# Mutating a minibinder against a Nocardia hydrolase

The target, an alpha/beta hydrolase family protein from Nocardia: MLPQSRVGNLLDPQLVHLGGYSAGGHLAAWICGRRGAASVKTATEIRIRSVTLMAAVLDLEFAVTNGRDGFVRKLLGGSPSEVPDRYDFASPIAHLPTGLRVTAVHGDTDRVVALEHSRRYISAATRAGNAAELRVLPGTGHAEFTDATSPAWAIARTAILDHVES

The starting binder, 81 residues long: RRRFFLFIFPMRDEDRSRREVREEIEEALSSILGDPELRKDLRRYLELFEEAEEEMEKNGEEDEEAFIFFSDKPVIVLVED

Predicted complex (target, then binder):
């Protein structure tokens, strides 16, 4: 239930945990690459401790090369060879965080965002120095994460809570 | 005992324009993370998606991938006090 937001009560965000589903996961991962645990000196402390990525869009170049990509090509105004700076800017896998806890949760029958997005991202995030894991959900598609009663949401929620409680 | 503040930001809101929702997201995330360079990059990021949506609507392009990508997809922020 989301009857209200408490934006005005944030006074000292020393420890932040992000999460996102699908395009929201794209934004969450994109932020982590710019403000992960190895933050810039403009902030006094590291601000983001973890991210949970639910069926997230993470690798725009992969999206283009794997055949369901007319939208991505239009979004960025060309192919990766034509506008490499736009793919670099918008693709989370191009700017990995370091020192974060990263959990991706993804269904293996997802026909909207391929599971390979999460496989590629988690592999790269591990190599970049994050505590990264992938939870593959058998027989699970894309929309199950929007159902608060689903096993997919339950597993994602548990990952979020594990991040906060550690 | 630790306290956490939960913020859930939809990427869209039927009762407000896309620009209004995106500006709220930009302002809230920039404020929470306290980084003016992130604010600038985040604005560029959000404007890119707004421009793409407008172009697709102008051209009459509606497909399932575009709909799902731009629909209400939450960003969850938990802040430990």
């Amino acid at each position: 239930m989301l009857p209200q937001s408490r934006v005005g009560n944030l006074l000292d965000p020393q420890l932040v945990h992000l999460g996102g589903y699908s395009a929201g996961g794209h934004l969450a991962a994109w932020i982590c690459g710019r403000r992960g645990a190895a933050s810039v000196k403009t902030a006094t402390e590291i601000r983001i401790r973890s991210v949970t990525l639910m069926a997230a869009v993470l690798d725009l170049e992969f999206a283009v090369t794997n055949g369901r990509d007319g939208f991505v090509r239009k979004l960025l105004g060309g192919s990766p060879s034509e506008v490499p700076d736009r793919y670099d800017f918008a693709s989370p896998i191009a700017h990995l965080p370091t020192g974060l806890r990263v959990t991706a949760v993804h269904g293996d029958t997802d026909r909207v965002v391929a599971l390979e997005h999460s496989r590629r991202y988690i592999s790269a995030a591990t190599r970049a120095g994050n505590a990264a894991e992938l939870r593959v959900l058998p027989g699970t598609g894309h929309a199950e994460f929007t159902d608060a009663t689903s096993p997919a949401w339950a597993i994602a929620r548990t990952a979020i809570l594990d991040h906060v409680e550690s | 005992r630790r306290r956490f503040f939960l913020f859930i930001f939809p990427m869209r809101d039927e009762d407000r324009s896309r620009r209004e929702v995106r500006e709220e997201i930009e302002e809230a995330l920039s404020s929470i993370l306290g980084d003016p360079e992130l604010r600038k990059d985040l604005r560029r990021y959000l404007e890119l998606f707004e421009e793409a949506e407008e172009e697709m609507e102008k051209n009459g392009e509606e497909d399932e991938e575009a709909f799902i990508f731009f629909s209400d997809k939450p960003v969850i922020v938990l802040v430990e006090d």

The binder's second strand and the adjoining loop pair with a target strand through backbone hydrogen bonds to Leu15, His17, Gly19 and Tyr21. The binder's second helix lies against target helices bearing His26, Trp30, Leu75 and Phe89.

All structures and effects described here come from modelling, and none has been checked by experiment. Mutations are always in the binder, and each mutant is compared with its parent, the best design so far.

## Lys73Tyr

Problem: Loop residue Lys73 rests against target Tyr21, Ser22 and Ala23. Briefly, what does Lys73Tyr do to binding?

Solution: Essentially nothing, by prediction, so the parent stays. Tyrosine touches the same residues, suggesting that this contact does not need lysine's charge.

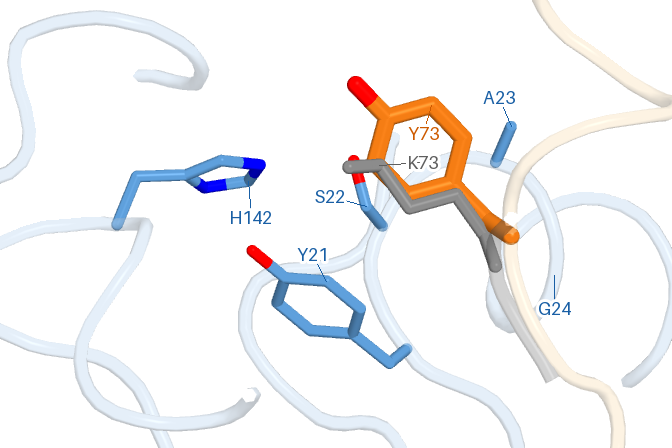
Lys73Tyr beside target Tyr21, Ser22 and Ala23, with the old side chain gray, the new one orange and target residues blue. These views use one predicted model apiece and draw its polar contacts as dashes; the text counts only contacts that most of the models share.

## Glu65Tyr/Glu80Phe

Problem: Glu65, in the third helix, has no lasting target contact, while Glu80 pairs with target Leu15. Would Glu65Tyr/Glu80Phe be a step backward?

Solution: Yes, predicted binding worsens, and the parent is kept. The mutant cannot be placed reliably on the target, so there are no contacts to explain the loss.

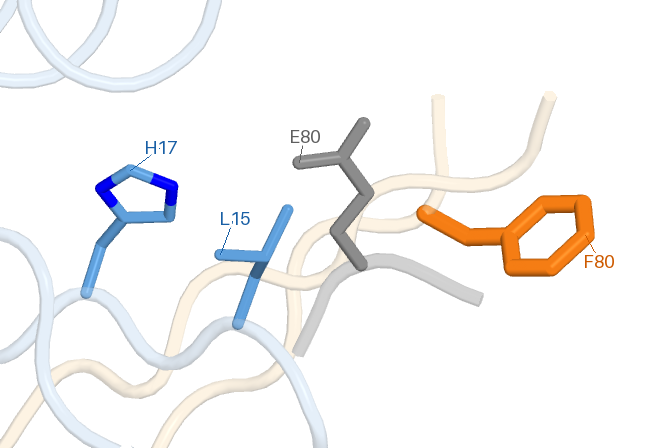
Glu80Phe near target Leu15 and His17, with the mutant laid onto the parent's pose.

## Leu33Phe/Val75Phe

Problem: Loop residue Leu33 touches target Val16 and makes a backbone hydrogen bond to Arg35. Val75, in the second strand, meets target Gly24 and Leu27. Is Leu33Phe/Val75Phe neutral for binding?

Solution: No, it is predicted to be beneficial and becomes the parent. Phe33 contacts target Val16, Ile31, Arg35 and Ile48, and Phe75 contacts target Leu27, Ala28 and Ile31. The larger rings probably fill the hydrophobic space around Ile31 better, though their contributions cannot be separated.

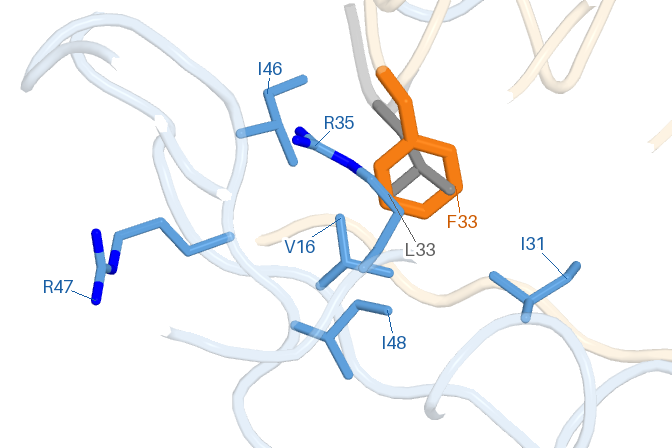
Leu33Phe among target Val16, Ile31, Arg35 and Ile48.

## Phe7Tyr/Phe33Tyr/Phe75Asp

Problem: Phe7, in the first strand, touches target Leu2, while Phe33 and Phe75 both meet target Ile31. Consider Phe7Tyr/Phe33Tyr/Phe75Asp. Does it raise, lower or preserve binding?

Solution: It lowers predicted binding sharply and is discarded. No dependable pose emerges. Burying aspartate's charge among nonpolar residues is a plausible cause, but the added hydroxyls may also cost something.

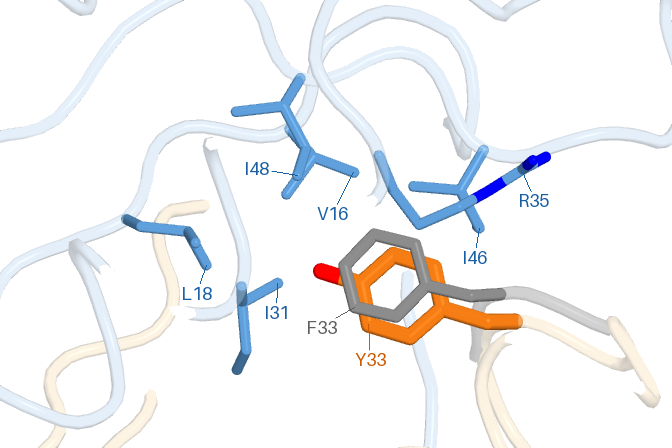
Phe33Tyr among target Val16, Leu18, Ile31 and Ile48.

## Leu78Tyr

Problem: Strand residue Leu78 pairs with target His17 and nestles against it and Val164. In short, how does Leu78Tyr affect binding?

Solution: It impairs modelled binding, so the parent stands. Tyr78 keeps those contacts, but binder Phe4 loses target Val164, among other changes. The bulkier ring may crowd its neighbours.

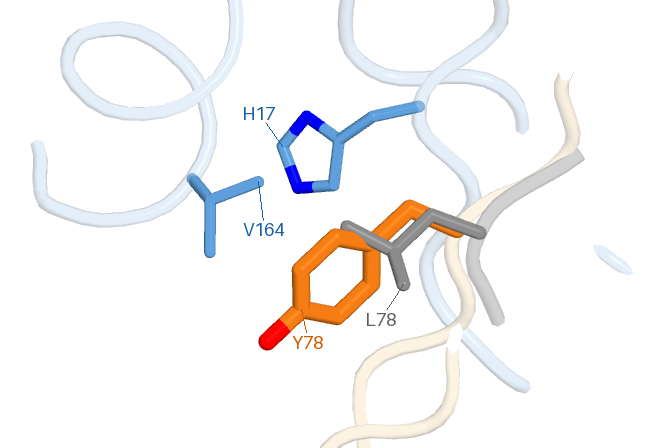
Leu78Tyr beside target His17 and Val164.

## Arg3Tyr/Phe67Trp

Problem: Loop residue Arg3 grazes target Leu11, and Phe67, in the third helix, lies against target Val57 and Phe71. Would Arg3Tyr/Phe67Trp set the binder back?

Solution: Yes, binding is expected to worsen, and neither mutation is kept. Tyr3 reaches target Val164, but Trp67 has no stable contact. Losing Phe67's hydrophobic packing could be responsible, as could replacing Arg3.

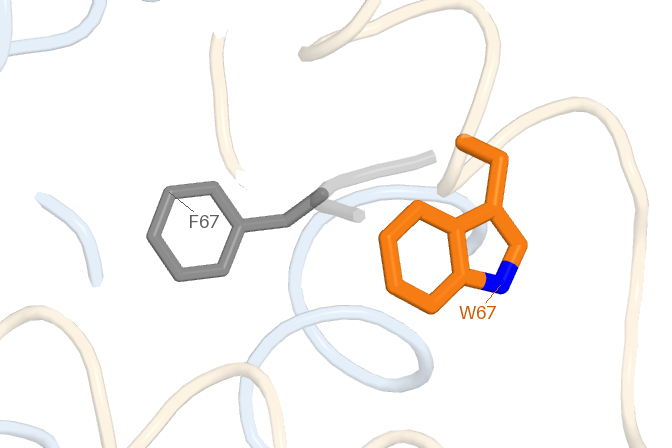
Phe67Trp, with the parent laid onto the new pose and no target residue near enough to draw.

## Met11Ala/Ser31Pro/Leu38Ser

Problem: Loop residue Met11 brushes target Leu27, first-helix Ser31 has no regular partner, and second-helix Leu38 skims target Arg34 and Arg35. Is Met11Ala/Ser31Pro/Leu38Ser a neutral change?

Solution: Yes, it is predicted to be neutral, and the parent remains. In a shifted pose, Ala11 loses contact, Pro31 meets target Val7 and Ser38 meets target Arg35. The old side chains probably contributed little.

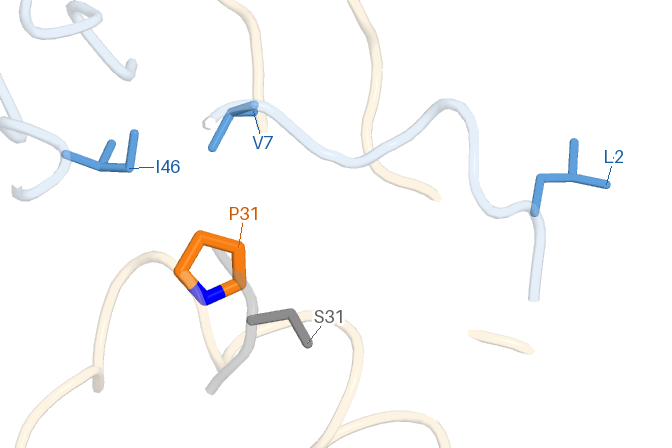
Ser31Pro near target Leu2, Val7 and Ile46.

## Ala66Val/Leu78His

Problem: Third-helix Ala66 makes no consistent contact in this parent, while Leu78 touches target His17 and Val164. Take Ala66Val/Leu78His. Does binding rise, fall or hold?

Solution: Computed binding falls steeply, and the mutant is dropped. Val66 reaches target Phe71, but the pose moves and His78 loses both packing and backbone pairing. Together with Leu78Tyr, this suggests that polar rings suit position 78 poorly.

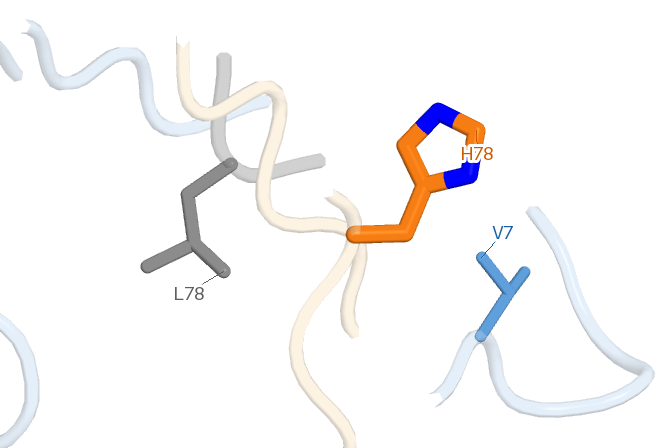
Leu78His near target Val7, with the parent laid onto the new pose.

## Leu38Phe/Tyr45Leu/Ile76Leu

Problem: Leu38 lightly touches target Arg34 and Arg35. Second-helix Tyr45 hydrogen-bonds to target His26 and contacts Leu27, Trp30 and Phe89. Strand residue Ile76 pairs with target Gly19. Briefly, what does Leu38Phe/Tyr45Leu/Ile76Leu do to binding?

Solution: It has no clear predicted effect, so the parent stays. Phe38 adds target Ile31 and Leu76 adds target Ile160, while Leu45 loses the hydrogen bond and trades target Leu27 for Ala90. Gains and losses may cancel.

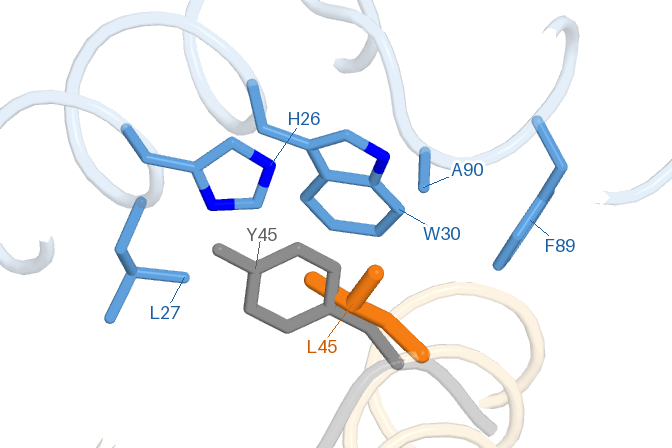
Tyr45Leu among target His26, Leu27, Trp30, Phe89 and Ala90.

## Arg3Met

Problem: Arg3 only just reaches target Leu11. Would Arg3Met be a step backward?

Solution: Yes, modelled binding weakens, and arginine stays. Met3 finds no steady partner, and more distant contacts lapse, including binder Leu78 with target Val164. Arginine's own slight contact does not explain this.

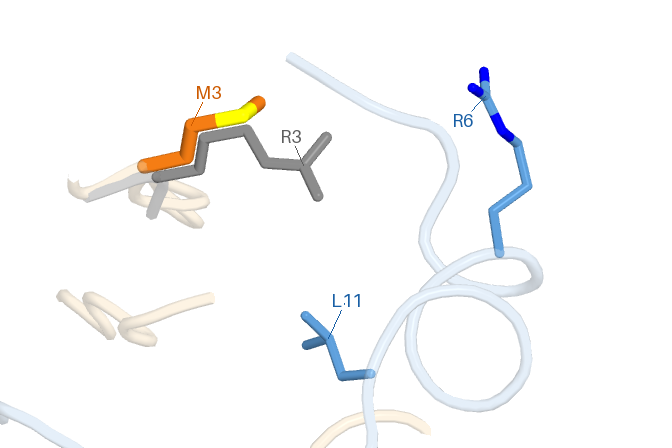
Arg3Met near target Arg6 and Leu11.

## Phe5Met/Phe33Tyr/Glu80Lys

Problem: First-strand Phe5 touches target Arg6, Phe33 sits by target Ile31 and Ile48, and Glu80 pairs with target Leu15. Is Phe5Met/Phe33Tyr/Glu80Lys neutral as far as binding goes?

Solution: No, it is predicted to be highly detrimental and is set aside. Its placement is uncertain. Both mutants carrying Tyr33 fare badly, hinting that this nonpolar patch resists a hydroxyl, but the other mutations could be to blame.

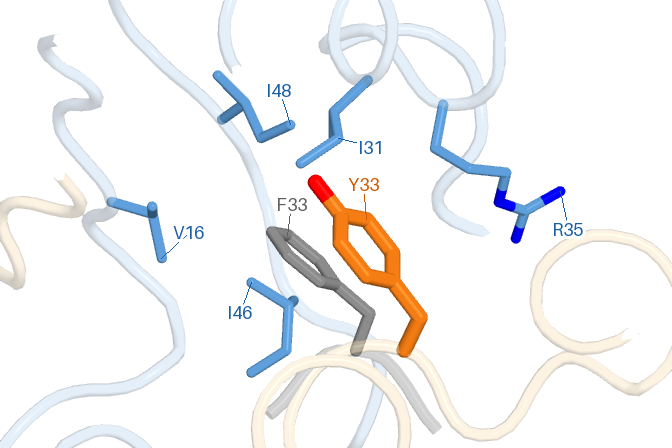
Phe33Tyr beside target Val16, Ile31, Arg35 and Ile48.

## Leu38Phe/Phe49Tyr/Lys73Leu

Problem: Leu38 grazes target Arg34 and Arg35, second-helix Phe49 contacts target His26 and Leu75, and Lys73 lies along target Tyr21 to Ala23. Consider Leu38Phe/Phe49Tyr/Lys73Leu. Does it raise, lower or preserve binding?

Solution: It raises predicted binding and becomes the parent. In a shifted pose, Phe38 presses against target Ile31, Arg34 and Arg35, Tyr49 hydrogen-bonds to target His26, and Leu73 retains only target Ala23. A hydroxyl with a polar partner, plus fuller packing, may explain the gain. No mutation is isolated, and Phe38 also appears in a neutral mutant.

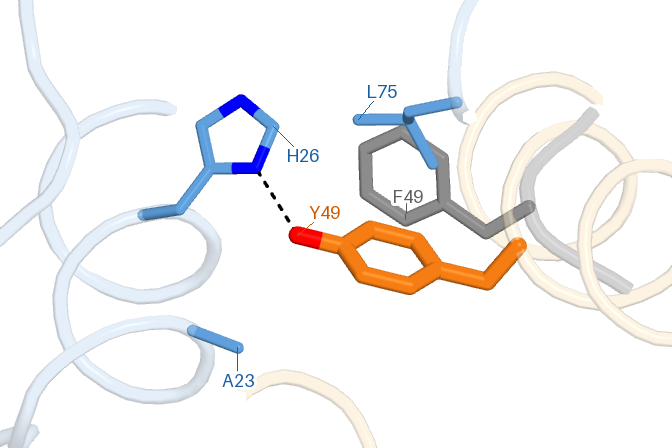
Phe49Tyr beside target Ala23, His26 and Leu75.

## Leu42Asn/Arg44Leu/Glu80Arg

Problem: In the second helix, Leu42 brushes target Leu27 and Trp30, while Arg44 forms a salt bridge with target Asp85 and touches Phe89. Glu80 hydrogen-bonds to target Leu15 and His17. In brief, how does Leu42Asn/Arg44Leu/Glu80Arg affect binding?

Solution: It severely impairs computed binding, so the parent is retained. Asn42 still makes only glancing contact, Leu44 cannot form the salt bridge, and Arg80 leaves its partners for target Leu10 as the pose shifts. The lost polar interactions are a likely cause.

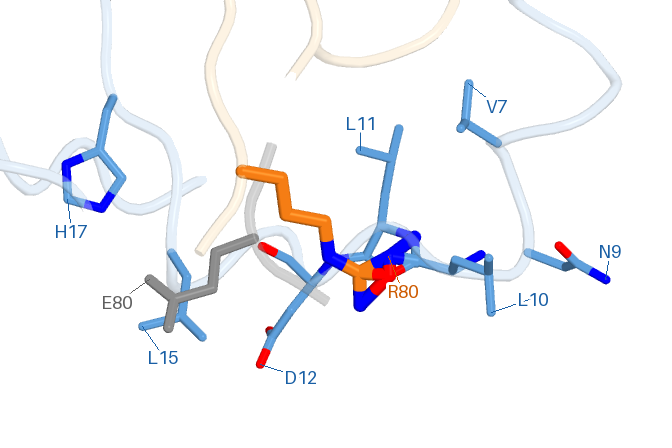
Glu80Arg near target Leu10, Leu15 and His17.

## Phe9Ala/Tyr45His/Tyr49Gly

Problem: First-strand Phe9 has no persistent target contact, whereas Tyr45 and Tyr49 both hydrogen-bond to target His26. Would Phe9Ala/Tyr45His/Tyr49Gly set the binder back?

Solution: Yes, predicted binding worsens greatly, and the mutant is discarded. The pose shifts, His45 keeps some packing without the hydrogen bonds, and Gly49 scarcely reaches target Leu75. Beyond these losses, glycine may destabilize the helix.

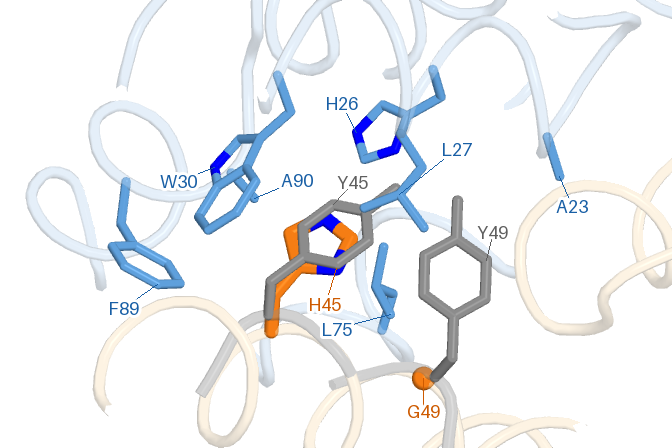
Tyr45His/Tyr49Gly near target His26, Trp30, Leu75 and Phe89.

## Val77Ile

Problem: Second-strand Val77 rests on target Leu18. Is Val77Ile neutral for binding?

Solution: No, it is predicted to help and is carried forward. Ile77 still touches target Leu18; elsewhere, binder Ile32 gains target Val7 and binder Phe33 loses target Ile31. Isoleucine retains the beta branching that suits strands, and its extra carbon may tighten the fit.

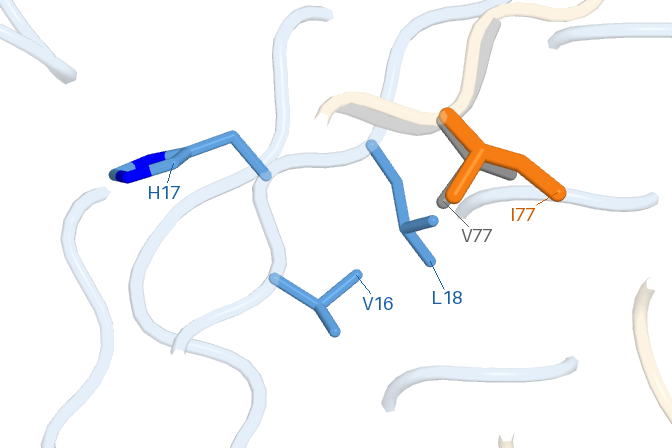
Val77Ile beside target Val16, His17 and Leu18.

## What this target wants

The best design, Leu33Phe/Leu38Phe/Phe49Tyr/Lys73Leu/Val75Phe/Val77Ile, has a confidently modelled interface and is predicted to bind far better than the start.

Its sequence: RRRFFLFIFPMRDEDRSRREVREEIEEALSSIFGDPEFRKDLRRYLELYEEAEEEMEKNGEEDEEAFIFFSDLPFIILVED

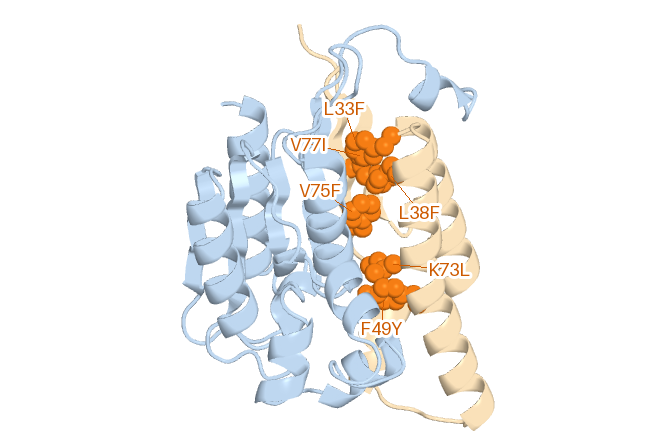
The final complex, with the target pale blue, the binder pale orange and side chains that differ from the start as orange spheres.

The predictions favor intact backbone pairing along binder positions 74 to 80, with isoleucine at 77 and leucine at 78, both preferences supported by single mutations. Combined mutants point to phenylalanines at 33, 38 and 75 on the hydrophobic surface around target Ile31, and to tyrosines at 45 and 49 that hydrogen-bond to target His26, although leucine at 45 is tolerated in one combination. Position 73 is permissive.

They also favor keeping binder Arg3 and, less certainly, Arg44 and Glu80. The changes to avoid are polar rings at 78 and, judging only from combined mutants, a hydroxyl at 33, a negative charge at 75 and glycine at 49.